# Side-chain swaps in a minibinder against a Ty1/copia-type domain protein

The target was a reverse transcriptase Ty1/copia-type domain-containing protein from Agaricomycetes, possibly a single domain of it. Its site spanned helices, strands and loops, mixing aromatic and aliphatic patches with charged side chains.

Target sequence: MDPGLRLSKAMSPPATDEEREEMAGVPYINAVGSLLYLAQGTRPDISYAVGVLCRFCAYPGQAHWKAVKHLFRYLKGTLDLKLAYGGPSFSAAPKELFSAYSDADHGGNPDNGRSTSGYVLHIGAGAVSWSSKLQPFVTKSTTEAEYVAGVDAGSEVLWMRNLLTEYGYRVEGASTLHMDNQSAISTSKHPEHHGRMKHLDLRFYWLREKVEEGIIHPVFIPTDQMPADILTKALARDRVVKCREMLGLVE

Starting minibinder, 91 residues: MSLLREIKAGRPPPEDILLADVLELIRAARVQGFDFDDDEDVVEARRALVEALEDLGDDSDDDDDFAVVVEALDEYNLQKQRAAIAFLRRQ

Computed backbone of the complex, before any changes:
Amino acid sequence: MDPGLRLSKAMSPPATDEEREEMAGVPYINAVGSLLYLAQGTRPDISYAVGVLCRFCAYPGQAHWKAVKHLFRYLKGTLDLKLAYGGPSFSAAPKELFSAYSDADHGGNPDNGRSTSGYVLHIGAGAVSWSSKLQPFVTKSTTEAEYVAGVDAGSEVLWMRNLLTEYGYRVEGASTLHMDNQSAISTSKHPEHHGRMKHLDLRFYWLREKVEEGIIHPVFIPTDQMPADILTKALARDRVVKCREMLGLVE
Amino acid sequence: MSLLREIKAGRPPPEDILLADVLELIRAARVQGFDFDDDEDVVEARRALVEALEDLGDDSDDDDDFAVVVEALDEYNLQKQRAAIAFLRRQ
Repeated sequence: MDPGLRLSKAMSPPATDEEREEMAGVPYINAVGSLLYLAQGTRPDISYAVGVLCRFCAYPGQAHWKAVKHLFRYLKGTLDLKLAYGGPSFSAAPKELFSAYSDADHGGNPDNGRSTSGYVLHIGAGAVSWSSKLQPFVTKSTTEAEYVAGVDAGSEVLWMRNLLTEYGYRVEGASTLHMDNQSAISTSKHPEHHGRMKHLDLRFYWLREKVEEGIIHPVFIPTDQMPADILTKALARDRVVKCREMLGLVE
Repeated sequence: MSLLREIKAGRPPPEDILLADVLELIRAARVQGFDFDDDEDVVEARRALVEALEDLGDDSDDDDDFAVVVEALDEYNLQKQRAAIAFLRRQ
């Protein structure tokens, strides 16, 4: 998706009779639904773009449909990419069976000021689980947005731990959750920093408890090493390629 | 996890499967080392999608061409779902 293009509901209405007729033959809902399934199944690199396009399924306009066509042309140019993670297991991994990354783009929705959360879990070099999701409420700061994304990632971390345990793997110690916001990390670890997060209620306490219990271990990484960036915002082509490689999407 | 547990026990999936439940199955299969390219029907559906995308001209805006791509993508997605479920049942 073009990082300079900010799709909004204002590009849909008001529909004239001519505009309604132009859109009547357009398979917008079917296209976006099929792209969403592809994104969530095997193409994390398009997840944010498809998530944005999903917002307009009730009343799509030509600008939204043009963006869908652009996404298909991106897919045409990337047909050979597949997730690669060095095989089904990493037998030499000493400490962790998987790693997790979360990120947020504070207030990125131009229609309502809501943030987008993103997370990705890796086994070896490649992504095995990911999400790009508009937050269900407005957060007041970048730190709050990142914390909420960390909660979403944490829920998936627990799911992965349970799944691996069912498969007979021994899940020992905390699972690493990489974040690029030091304040959000500090808030998850220190009780005296929770005051500004009080309105998050159960989300705030849940993640804090998982950190205290030694199940989730938040760790800082620089933004340029954050694969979840592609899940939370539109990126320039160079950054798309770098994040795609970090996800393990290769020829 | 309840849908994954039922499939591994050999029970048929519910007829009204939610998209989130299907995606849980695909993630679980991936974690177990499932490779979509091992399934002949998935490979054939992917080939059809590749052909539909290649039939798009670089400058084409013909909406009918995109409708063909959407149909091929739907079939590819369906075959991936079927293959993942079949793999998980063998585990």

All structures and binding outcomes came from computed models, and none was measured. Each trial applied one or more swaps to the working design, the best binder up to that point.

## Helix 2 beside the target's glycine

Trial 1 made I26F in binder helix 2, where isoleucine rested against target G41. Under this swap, predicted binding was better. The phenylalanine kept that contact and also reached target Y37, probably because a broad ring could cover the surface left open by glycine. I26F entered the working design.

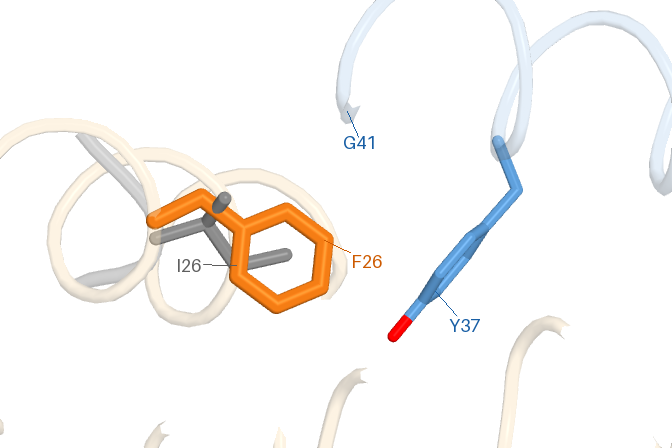
Close-up of I26F near target Y37 and G41, with the old side chain gray, the new one orange and target residues blue. Dashes in these pictures mark polar contacts in a single prediction; a bond that most other predictions lack is treated as absent in the text.

## Helices 3 and 4 around target F72

Trial 2 combined F34Y+V50F+E54R+L73F. Binder L73 sat among target S34, L35, L38 and F72, and V50 met target L79, while F34 and E54 grazed target Y85 and K76, respectively. The predicted result was a large loss of binding. F73 gave up target S34 and L35 and reached L75, whereas the other three positions kept their partners. The ring may have fitted the leucine's niche poorly, although its effect was not isolated.

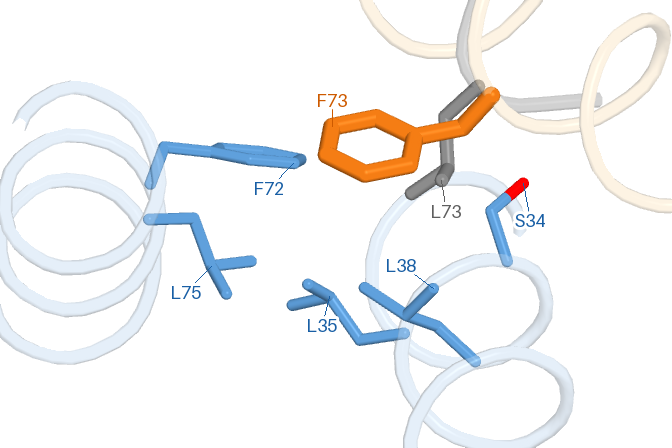
Close-up of L73F with target S34, L35, L38, F72 and L75.

Trial 3 paired R46W+F66I. Binder R46 skimmed target L79, and F66 lay against target W65, K69 and F72. The pair left the modelled interaction about the same and was not kept. W46 leaned on target K82, and I66 retained all three partners, suggesting that another hydrophobic side chain could serve there.

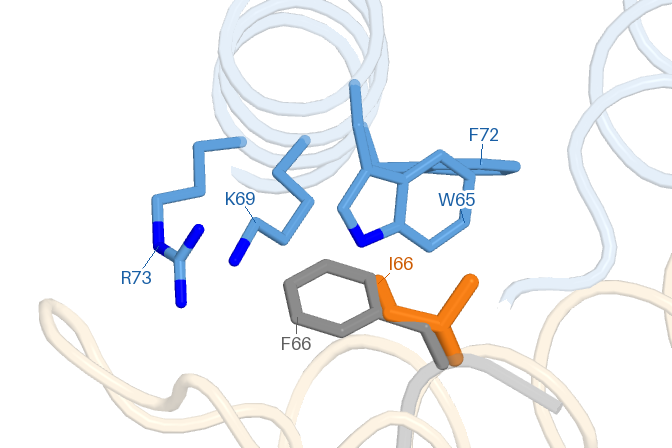
Close-up of F66I with target W65, K69, F72 and R73.

Trial 4 introduced A28Q+L53Q. Binder A28 lay at the fringe of target L163 and Y167, and L53 contacted target F72 and K76. On this prediction, binding became weaker. Q28 met target L163, while Q53 traded packing against target F72 for a hydrogen bond to its backbone. That bond may not have repaid the cost of removing a polar amide from water.

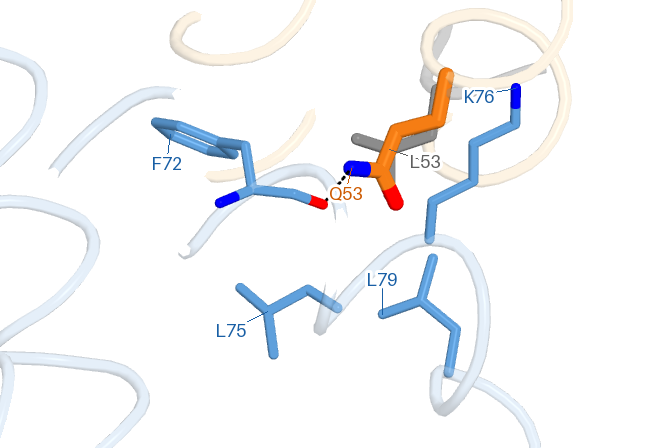
Close-up of L53Q with target F72, L75, K76 and L79.

Trial 5 made F26D+F34W+V70M+K80N. Binder F26 covered target Y37 and G41, F34 grazed target Y85, V70 touched target N30, A31 and F72, and K80 hydrogen-bonded to target T42. This variant was predicted to bind less tightly than the working design. D26, W34 and N80 made only glancing contact, and M70 exchanged target N30 for P27. Losing the ring at position 26 was a plausible contributor, given trial 1.

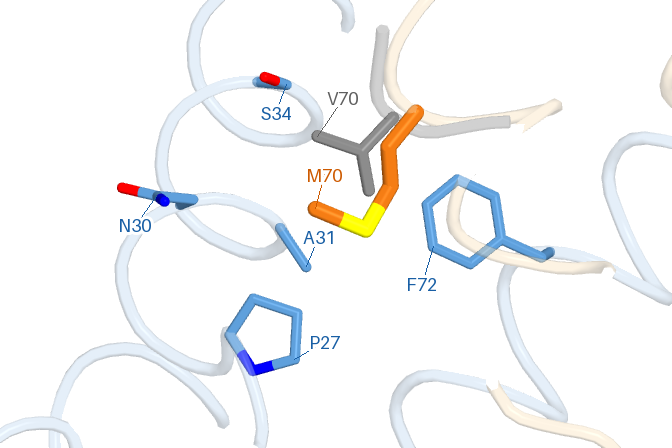
Close-up of V70M with target P27, N30, A31 and F72.

## Helix 2 against the target's strands and adjoining helix

Trial 6 tested V31E, replacing a valine that contacted target I123, M160 and Y167. The binder was expected to bind about as well, and valine was retained. E31 lay against target Y85 instead, and binder L23 moved from target Q40 to S129 and W130. This rearrangement may have offset the lost hydrophobic contacts.

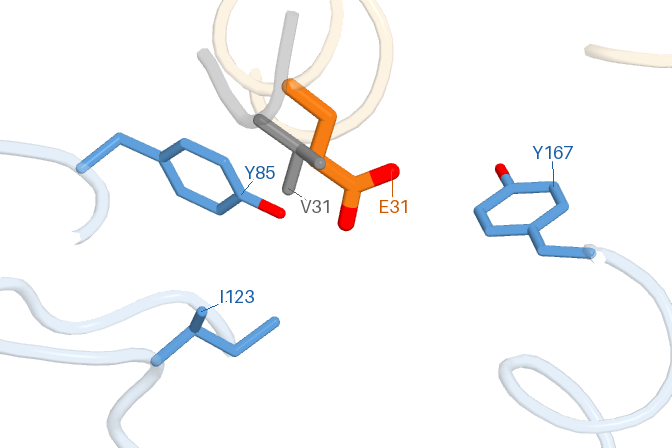
Close-up of V31E with target Y85, I123 and Y167, the old binder laid onto the new pose.

Trial 7 combined R27E+V31E+G57D+F66K. Binder R27 formed a salt bridge with target E156 and touched S129 and W159, while G57 skimmed target R73 and K76. Binder V31 and F66 occupied the patches around target M160 and W65. Under these swaps, predicted binding was far worse. The binder could not be placed reliably, so its new contacts were unknown. Repulsion between binder E27 and target E156, or binder K66 and target K69, was one possibility.

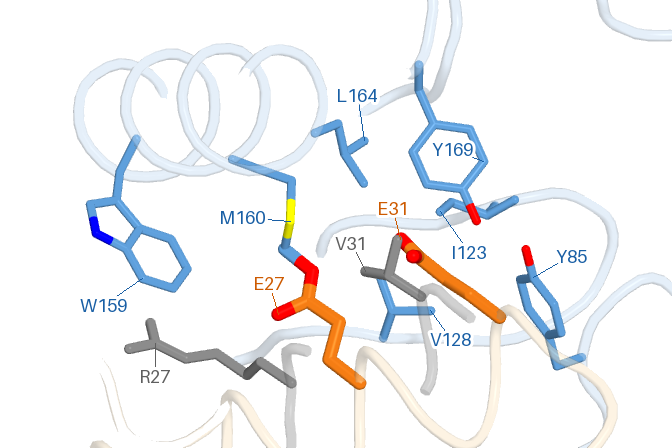
Close-up of V31E and R27E with target Y85, I123, V128, W159 and M160.

Trial 8 made F26I+R27E+D63E+Q79L. Binder F26 covered target Y37 and G41, R27 paired with target E156, D63 hydrogen-bonded to target W65, and Q79 had no stable partner. The computed result was a loss of binding. I26 only brushed target G41, E63 moved to target G25, and L79 remained unengaged. E27 hydrogen-bonded to target S129 but sat near the likewise negative E156. Both that repulsion and the reversal of I26F probably contributed.

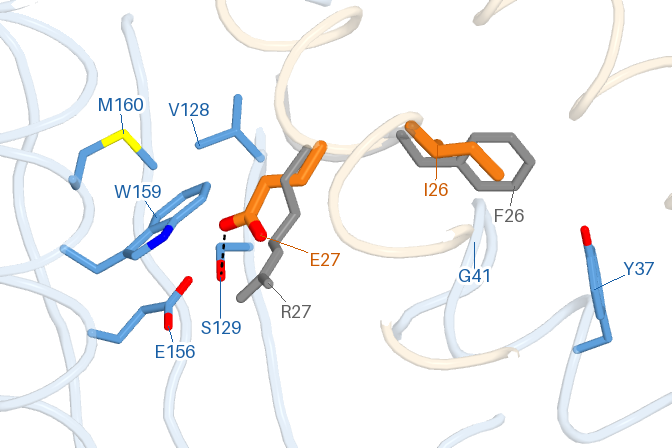
Close-up of R27E and F26I with target Y37, G41, S129, E156 and W159.

## The target's helical face from W65 to Y37

Trial 9 paired F66W+K80Q. Binder F66 lay on target W65, K69 and F72, and K80 hydrogen-bonded to target T42. The pair strengthened the predicted interaction and joined the working design. W66 kept those three partners and added target P27, Q80 preserved the hydrogen bond, and binder D59 gained a salt bridge to target R73. The larger ring may have filled its patch more fully, but neither swap was tested alone.

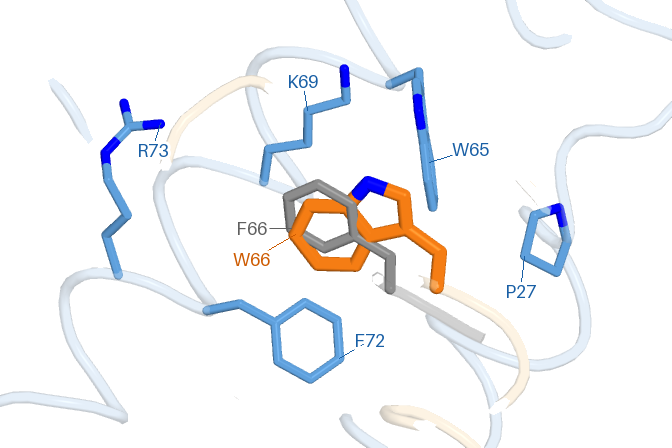
Close-up of F66W with target P27, W65, K69, F72 and R73.

Trial 10 tested L19M in helix 2, where leucine touched target Y37 and Q40. On this prediction, binding was essentially no different, and leucine stayed. Methionine held only target Y37, apparently enough for a similarly sized hydrophobic substitute.

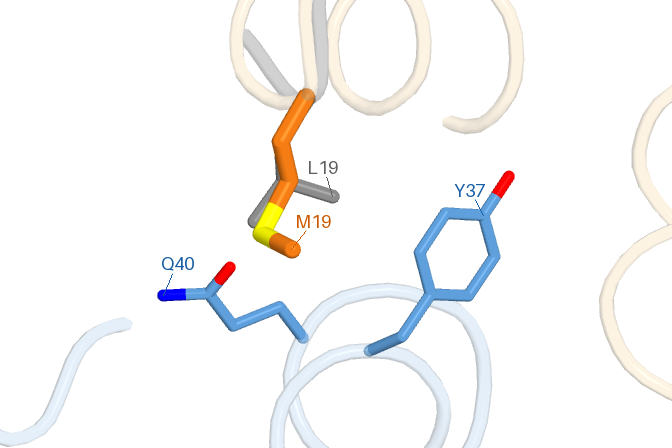
Close-up of L19M with target Y37 and Q40.

Trial 11 introduced D59L+L73V. Binder loop residue D59 paired with target R73, and L73 nestled among target S34, L35, L38 and F72. This variant was predicted to bind less tightly. L59 touched target R73 without a salt bridge, and V73 reached only target S34. Either loss could have mattered, but together with trial 2 the result suggested that leucine's length and shape suited position 73.

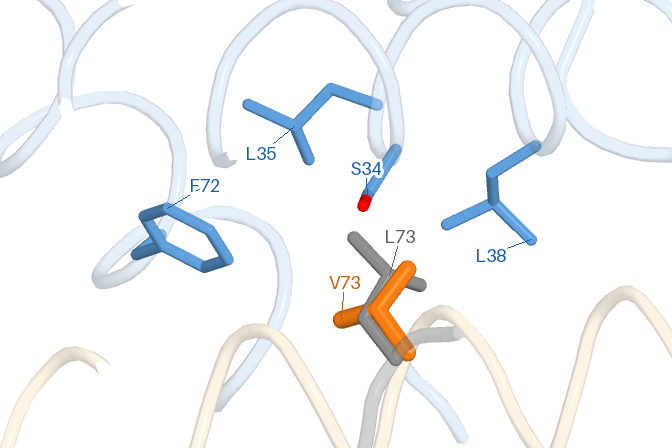
Close-up of L73V with target S34, L35, L38 and F72.

Trial 12 made L19Y, again replacing the leucine beside target Y37 and Q40. The binder was expected to bind much as before, and the swap was not adopted. Tyrosine kept both contacts and added hydrogen bonds to target Q40 and the backbone of L36. These may merely have replaced bonds to water.

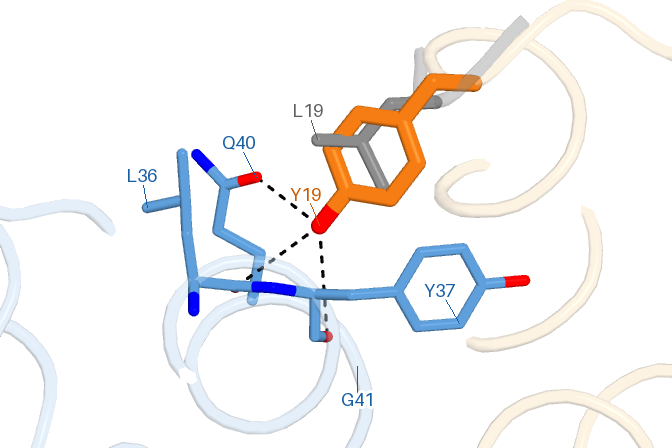
Close-up of L19Y with target L36, Y37, Q40 and G41.

## Target V128 and the loops of the site

Trial 13 paired R27S+F36S. Binder R27 engaged target S129, E156 and W159, and loop residue F36 rested on target T42. Under these swaps, predicted binding was about the same, and the working design was unchanged. S27 touched target W159 and hydrogen-bonded to the backbone of V128, while S36 had no lasting contact. The salt bridge thus appeared dispensable, perhaps because the new bond compensated.

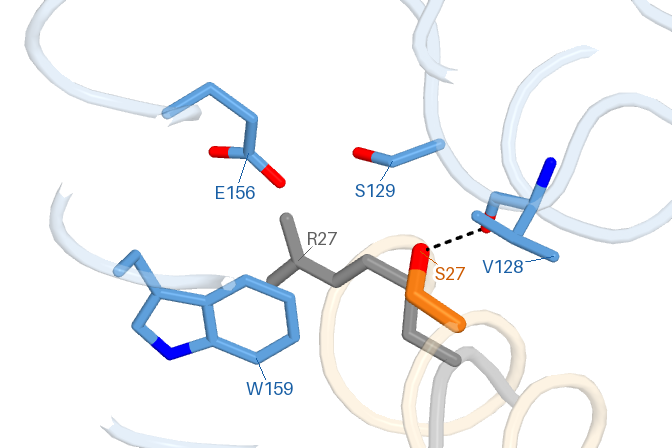
Close-up of R27S with target V128, S129, E156 and W159.

Trial 14 combined D16M+R30H+V50R+D63N. Binder R30 hydrogen-bonded to the backbones of target G41 and V128 and lay against Y85, V128 and W130. Binder V50 touched target L79, D63 met target G25 and V26, and D16 had no stable partner. The predicted result was improved binding, and all four swaps were kept.

H30 retained the packing and the bond to target G41, but bonded to target Y85 in place of V128. R50 stayed on target L79 and added a salt bridge to D80. N63 hydrogen-bonded to the backbones of target A24 and G25 and reached P27, while M16 remained unengaged. Better polar pairing probably helped, since asparagine can donate hydrogen bonds that aspartate cannot, but no single swap could be credited.

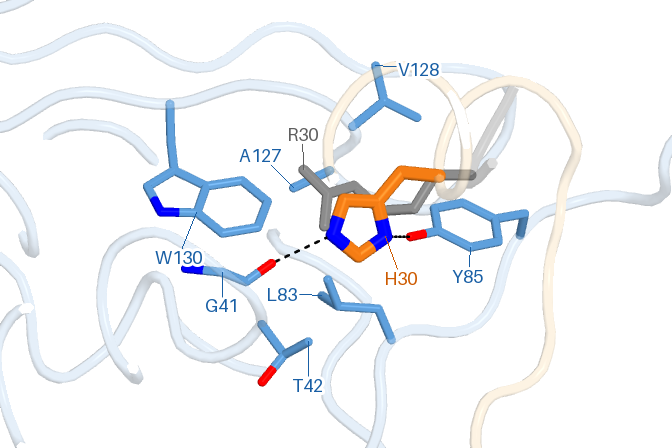
Close-up of R30H with target G41, Y85, V128 and W130.

## The whole interface

The best design carried D16M+I26F+R30H+V50R+D63N+F66W+K80Q. It was predicted to bind far better than the start, with a confidently modelled interface.

Final sequence: MSLLREIKAGRPPPEMILLADVLELFRAAHVQGFDFDDDEDVVEARRALREALEDLGDDSDDNDDWAVVVEALDEYNLQQQRAAIAFLRRQ

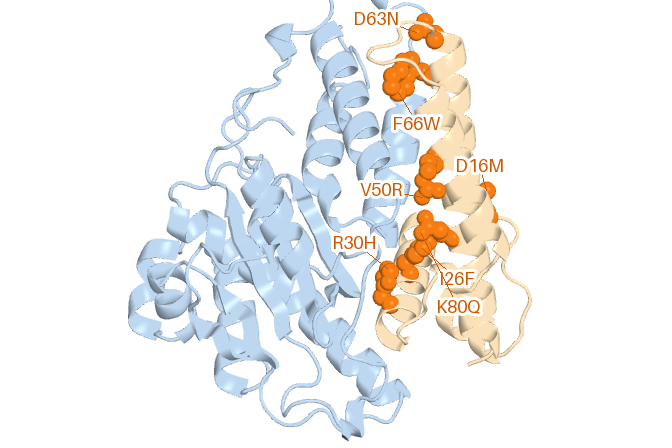
The whole final complex, with the target pale blue, the binder pale orange and side chains that differ from the start as orange spheres.

The predictions favored an interface carried by hydrophobic side chains on binder helices 2 and 4: phenylalanine at 26 over target G41, a large nonpolar residue such as tryptophan at 66 beside target W65 and F72, and leucine at 73 against target L35 and L38. Around these they favored matched polar groups, with binder H30 at target Y85, R50 at target D80, D59 at target R73, N63 at the target's loop backbone and Q80 at target T42. Only the gain from F26 was isolated.

Binder positions 19 and 31 tolerated the single swaps tried, and extra hydrogen bonds did not always help. On the evidence of combined swaps, the predictions disfavored acidic residues at 26 or 27, lysine at 66, glutamine in place of leucine at 53, and a bulkier or shorter side chain at 73.